# Side-chain changes in a minibinder against a C2 domain

How does a helical protein hold a surface that mixes charge with grease? The site on this target, a C2 domain-containing protein from Neoptera, sets lysines and arginines beside aromatic and aliphatic side chains, across both strands and loops. Charged groups give up water reluctantly and nonpolar groups shed it readily, and a binder must accommodate both at close quarters.

The target: MTVTTAPPPVESSPPTTLRNRILSDTSSAGEAGLGRIQLTLRYSVQRQRLIIVVHKIANLPLRDPANIPDPYVKLYLLPERSKDSKRKTETVKDNCNPVYDHTIEYIMSQGELNSKQLEVSVVTRKGLFSSGSPVIGQALVNLADYDLNKAVTSWYDLLPEVSRD

The starting 91-residue minibinder: MSALERLKKYDKIFAVMRKAVEGMSGEEKKRAEKGAEDYLDILEDLAMLWKAGKENSEEYKKTEEEAEKMFEKVVKEHPKLRKAVEEYLSQ

Predicted structure:
Amino acid sequence: MTVTTAPPPVESSPPTTLRNRILSDTSSAGEAGLGRIQLTLRYSVQRQRLIIVVHKIANLPLRDPANIPDPYVKLYLLPERSKDSKRKTETVKDNCNPVYDHTIEYIMSQGELNSKQLEVSVVTRKGLFSSGSPVIGQALVNLADYDLNKAVTSWYDLLPEVSRD
Amino acid sequence: MSALERLKKYDKIFAVMRKAVEGMSGEEKKRAEKGAEDYLDILEDLAMLWKAGKENSEEYKKTEEEAEKMFEKVVKEHPKLRKAVEEYLSQ
Repeated sequence: MTVTTAPPPVESSPPTTLRNRILSDTSSAGEAGLGRIQLTLRYSVQRQRLIIVVHKIANLPLRDPANIPDPYVKLYLLPERSKDSKRKTETVKDNCNPVYDHTIEYIMSQGELNSKQLEVSVVTRKGLFSSGSPVIGQALVNLADYDLNKAVTSWYDLLPEVSRD
Repeated sequence: MSALERLKKYDKIFAVMRKAVEGMSGEEKKRAEKGAEDYLDILEDLAMLWKAGKENSEEYKKTEEEAEKMFEKVVKEHPKLRKAVEEYLSQ
């Protein structure tokens, strides 16, 4: 009778953490049913770099059984979202649970962590004019929320893309 | 030729590259696939600018130049992609 799989601290975390716990009966697919992505974040003062490991994605939705996604991960730093901050992983074909283990680095001062967000987008597109939105899901990581002097490994729910007009 | 017509042409060129990658194996395939995807990434930026009505902007022109430079780099570095694209363009 170990039904106490749910931890007691459901209200104090950032809103996304509370939501993840409340909706955990779909936990493998995340709160929005768009999957989850595992990242490790760390800042190296010695190297003056934000270091990100994109490990893997779990449970991307399979909306069309005949068209399994070919996901890759695309990153930008916000708010600037400059071309110079664009990074991406390889594409893993026909896979709703891709593994990347891909390291990305951004040159920046430690103070810049307080003003920037990491935009993490999971994208599947086979061309410019393929069906629908190429973004399967997105996580916005507020870098100021973490003590990045140590490695922080977490799962992040993928949420619907925010419009960028 | 309109910006949309050029985007459609670029999209077809990418599709040709992707098909050629499917016929490759090993490390050559991984490198060629990355090259083709690097090209698509710039094309996605260009398509986003077009969707925003910015096809006459300096940013669009500069991005299209970057796409052309990436295309040349990719076909130079990957003879099998170059061959496939050249065959497509000759038709």

Every structure and outcome here is computed rather than measured, so treat each as plausible but unconfirmed. Each step makes one change to the baseline, the best design up to that point.

## E44→V

True or false: E44→V weakens predicted binding. False: it is predicted to be far stronger, and this variant becomes the baseline.

On the binder's second helix, E44 hydrogen-bonds to target Y72 and forms salt bridges with target K74 and R125. Valine gives these up and nestles against target V123 and P134, while binder D41 takes over the pairing with K74. A nonpolar contact is probably worth more here than ion pairs that are costly to desolvate.

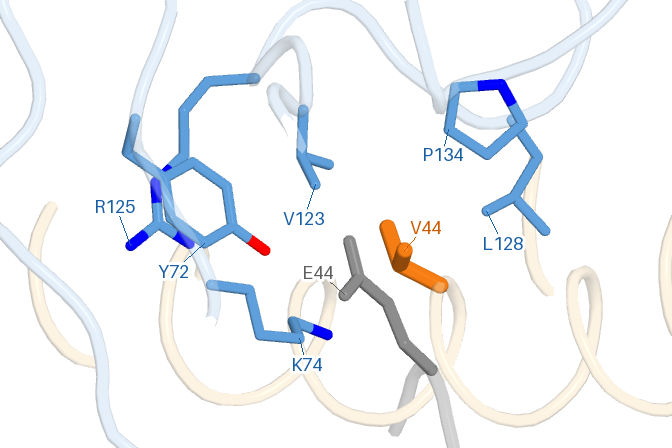
E44→V, with the old side chain in gray, the new one in orange, and target residues including Y72, K74, V123 and P134 in blue. Each close-up shows one of several predicted models, with close polar atoms joined by dashes; only those that persist from model to model count as bonds in the text.

## D41→E

Which label fits D41→E: beneficial, detrimental or neutral? Detrimental to predicted binding, so aspartate stays.

From the second helix, D41 hydrogen-bonds to target Y72 and pairs with three target lysines, K74, K86 and K88. Glutamate keeps only K88 from that set and adds target R125. The charge is identical, so the extra methylene presumably carries the carboxylate beyond its best position.

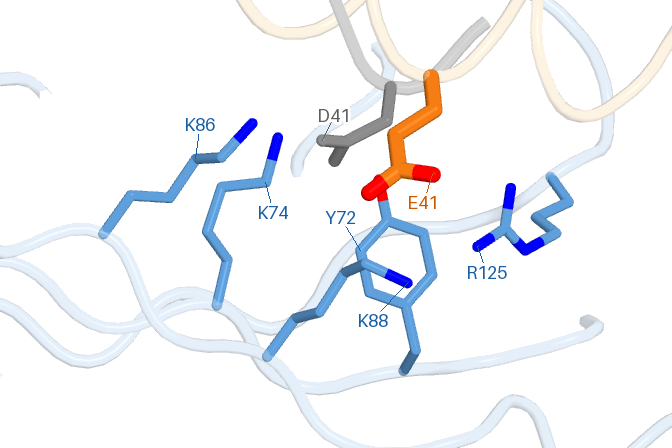
D41→E among target Y72, K74, K86, K88 and R125.

## K51→R

Could K51→R boost affinity? No, computed binding stays about level, and the baseline keeps lysine.

Near the end of the second helix, either residue forms a salt bridge with target E161 and a backbone-to-backbone hydrogen bond with target R164. Arginine also reaches target S133 and the backbone of G132, but these additions bring no evident benefit.

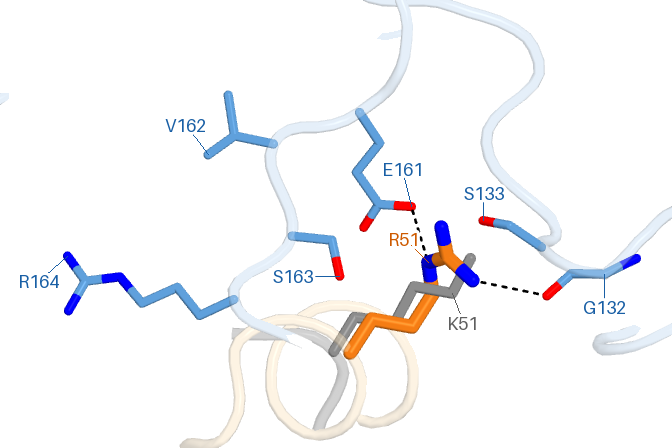
K51→R beside target G132, S133, E161 and R164.

## E55→D

Does E55→D help or hurt? Neither, by prediction, and it is not carried forward.

This binder loop residue pairs with target R164 at either length. A loop may adjust to a shorter acid, which would make reach less critical than at binder position 41.

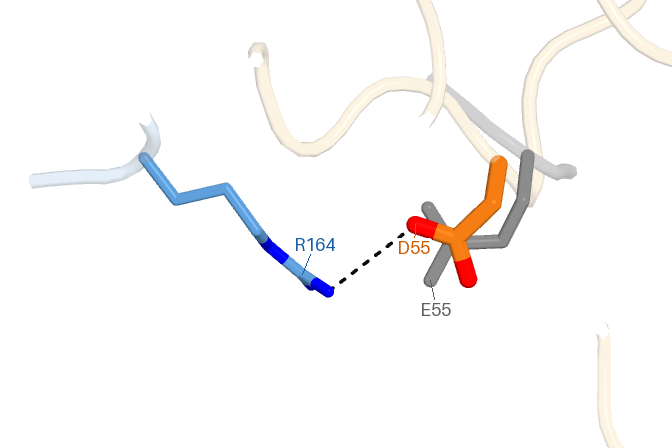
E55→D with target R164.

## L7→R

Is L7→R an upgrade over the baseline? No, it is a large downgrade in predicted binding, and leucine remains.

On the first helix, L7 rests against target F129. Arginine only grazes target S130 and G132, and the binder shifts: its L4 and K8 also leave F129, and its D11 loses a hydrogen bond to the backbone of target L128. Replacing leucine with a long, charged group seems to unsettle the whole cluster around the aromatic ring.

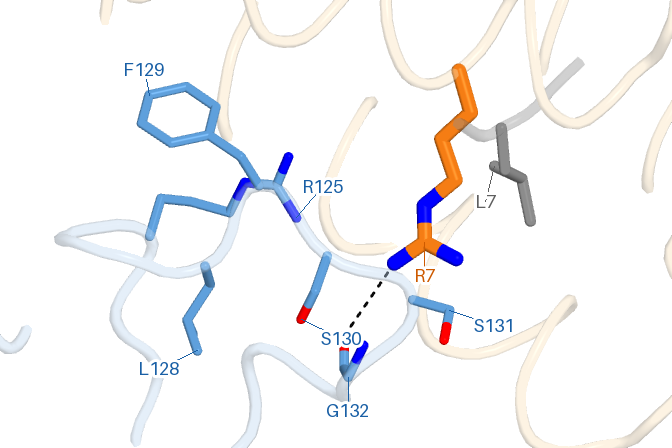
L7→R near target L128, F129, S130 and G132.

## D11→V

How would you classify the effect of D11→V on affinity: enhancing, neutral or detrimental? Severely detrimental, as modelled, so the baseline stands.

D11, also on the first helix, lies against target L128 and F129 and hydrogen-bonds to the L128 backbone. The valine variant cannot be placed reliably on the target, leaving no new contacts to read. Since a valine side chain cannot hydrogen-bond, the likely cause is the loss of that link to the target loop.

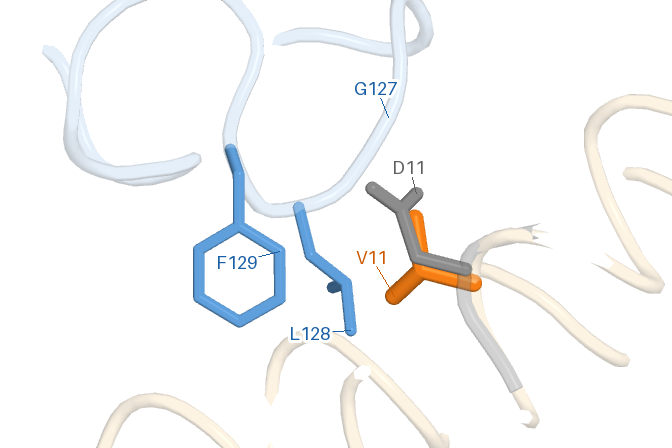
D11→V, with the variant laid onto the earlier design's pose, beside target G127, L128 and F129.

## L7→V

True or false: L7→V makes a weaker binder. True, predicted binding falls, though less than with arginine, and the change is dropped.

Valine still touches target F129, but binder L40 loses contact with target G127. Taken together, the two variants suggest that both leucine's reach and its nonpolar character help seat this baseline against the loop.

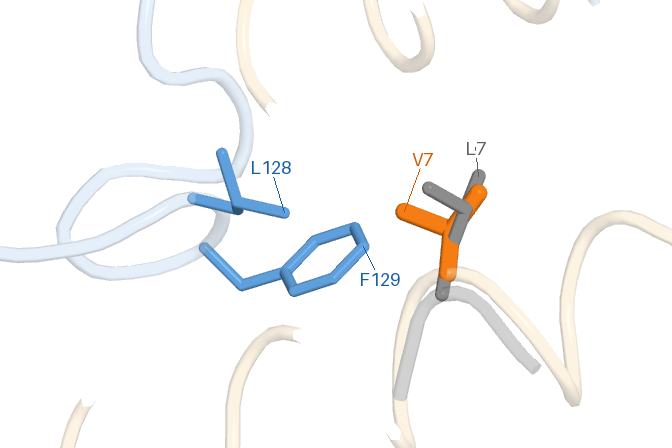
L7→V next to target L128 and F129.

## T63→D

Is T63→D beneficial, detrimental or neutral? Neutral in the prediction, so threonine is kept.

On the third helix, T63 merely brushes target K83, whereas aspartate forms a salt bridge with it. The new attraction may do little more than repay the cost of taking water from the two charges.

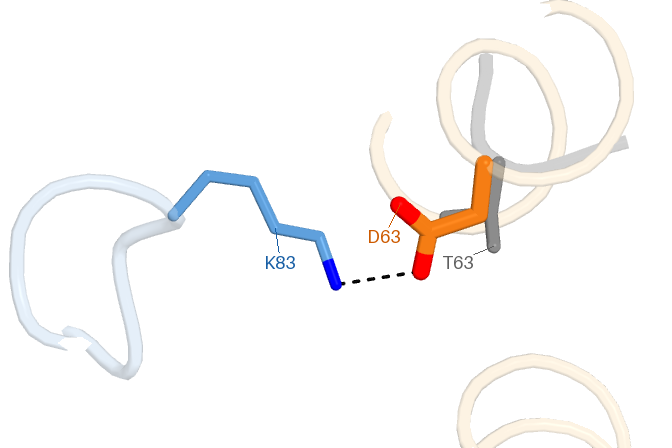
T63→D with target K83.

## D41→V

Could D41→V strengthen the hold on the target? No, it is expected to weaken binding greatly, and it is set aside.

Valine has no carboxylate to offer target Y72, K74, K86 or K88, and no dependable bound arrangement emerges. The acid-to-valine swap favored one helical turn away, at position 44, probably leaves clustered positive charges without a partner here.

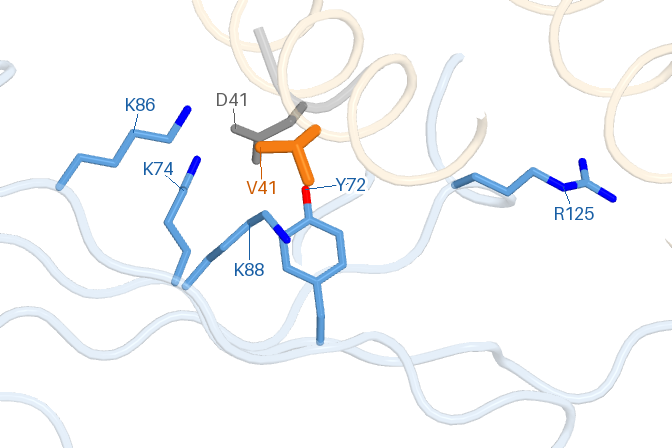
D41→V with target Y72, K74, K86 and K88.

## D41→I

Does D41→I help or hurt? It hurts predicted binding badly, and D41 stays.

Isoleucine offers more nonpolar surface than valine, yet this variant's placement is also uncertain. All three replacements fit one inference: the target's tyrosine and lysines call for a negative charge at aspartate's length.

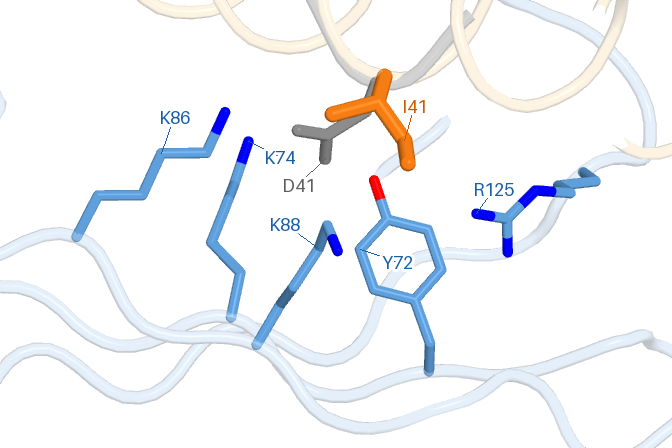
D41→I with target Y72, K74, K86 and K88.

## L40→F

Is L40→F an upgrade for binding? Yes, a large predicted upgrade, and it joins V44 in the baseline.

On the second helix, L40 contacts target R125, G127 and L128. Phenylalanine keeps all three and adds target Y72 and T124, plausibly filling the space between strand and loop more completely.

The binder also resettles. Its F14 moves from target G127 to R125, and its E33 pairs with that arginine. Meanwhile its L7 leaves target F129, its E37 loses a backbone hydrogen bond to R125, and its K29 approaches the like charge of target K93. The gain may therefore reflect the net effect of a new seating as well as the ring's own contacts.

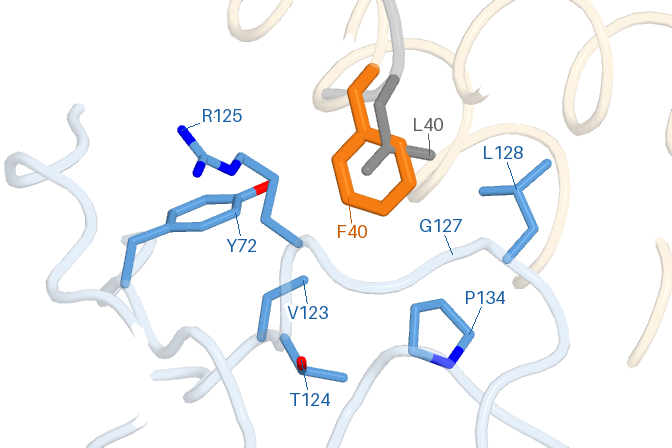
L40→F among target Y72, T124, R125, G127 and L128.

## E37→R

Would you class E37→R as enhancing, neutral or detrimental? Strongly detrimental to computed affinity, so glutamate is retained.

E37, on the second helix, hydrogen-bonds to target T91 and forms a salt bridge with target R125. Arginine loses both interactions and sets its own positive charge against R125, while binder F40 slips off target T124. Binder L7 regains target F129, but turning attraction into repulsion appears to outweigh that.

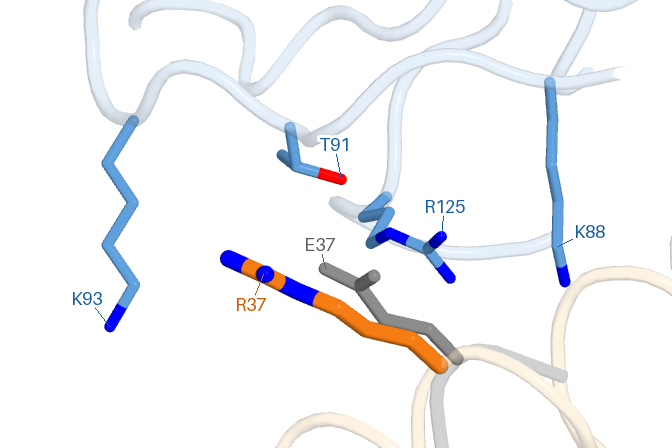
E37→R near target K88, T91, K93 and R125.

## F14→Y

True or false: F14→Y weakens binding. False: predicted binding hardly moves, and the baseline keeps phenylalanine.

On the first helix, F14 leans on target R125, whereas tyrosine hydrogen-bonds to that residue's backbone. Binder D41 gains a salt bridge with target K88, but binder F40 and M48 lose touch with target Y72 and P134, respectively. The gains and losses seem to cancel.

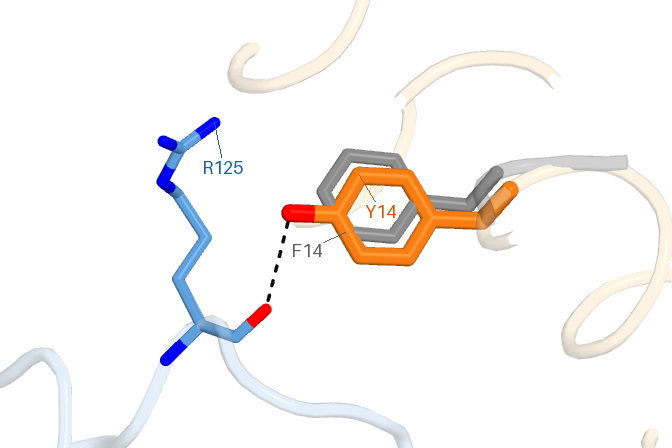
F14→Y beside target R125.

## R18→M

Which label suits R18→M: beneficial, detrimental or neutral? Beneficial: predicted binding improves, and methionine enters the baseline.

R18, on the first helix, pairs with target D70 and hydrogen-bonds to the backbone of target K126, but it also sits close to the positive charges of target R125 and K126. Methionine only skims R125. Elsewhere, binder K29 moves away from target K93, and binder D45 loses its salt bridge with target K86. With so little new contact, relief from repulsion is the likeliest explanation.

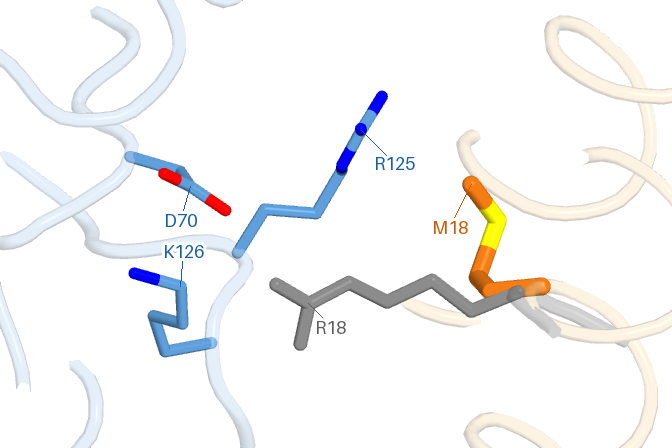
R18→M with target D70, R125 and K126.

## L49→A

Could L49→A raise affinity? No, modelled binding stays about the same, and leucine is kept.

Late in the second helix, L49 makes only glancing contact with target R164, and alanine makes none that persists. There is apparently little at the interface to lose.

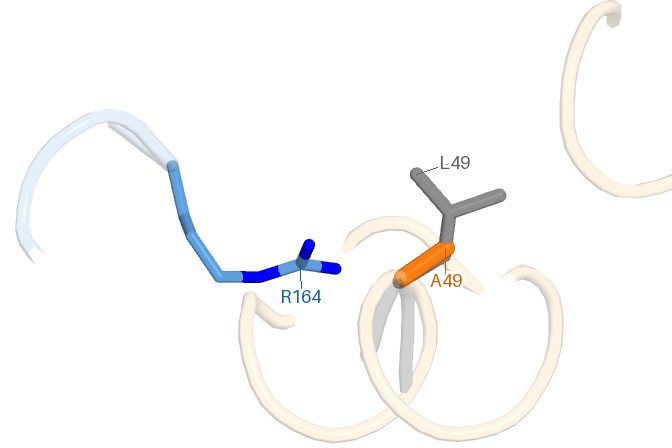
L49→A near target R164.

## R18→M/L40→F/E44→V

The best design overall carries these three changes and is predicted to bind far better than the start, with a confidently modelled interface.

Its sequence: MSALERLKKYDKIFAVMMKAVEGMSGEEKKRAEKGAEDYFDILVDLAMLWKAGKENSEEYKKTEEEAEKMFEKVVKEHPKLRKAVEEYLSQ

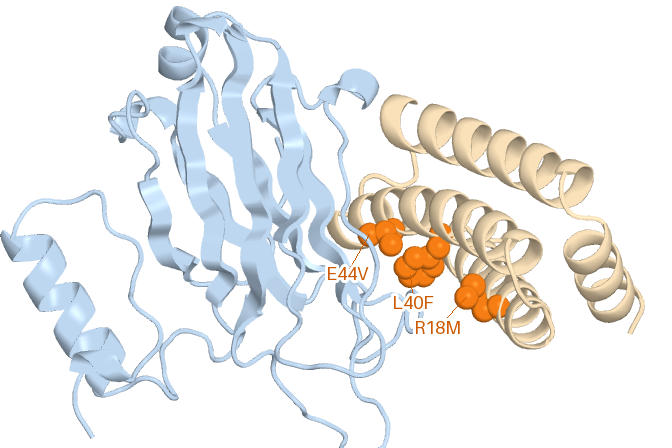
The whole final complex, with the target in pale blue, the binder in pale orange, and side chains that differ from the start as orange spheres.

What, then, does this target want? The predictions favor a nonpolar center on the second helix: an aromatic ring at 40 between target Y72 and the R125 loop, and valine at 44 against target V123 and P134. Binder L43 and M48 extend that patch. Beside it they favor well-placed acids, above all aspartate at 41 for target Y72, K74 and K86, and glutamate at 37 for target R125.

On the first helix, they favor aspartate at 11 for the target L128 backbone and uncharged methionine over arginine at 18. Leucine is the best residue tried at 7, although in the final design it is binder L4, K8 and D11 that meet target F129. The changes tried at 14, 49, 51, 55 and 63 make little predicted difference, even when they add a hydrogen bond or salt bridge.

The predictions argue against a positive charge close to target R125, arginine or valine at 7, a longer acid at 41, and branched nonpolar replacements for the aspartates at 11 and 41.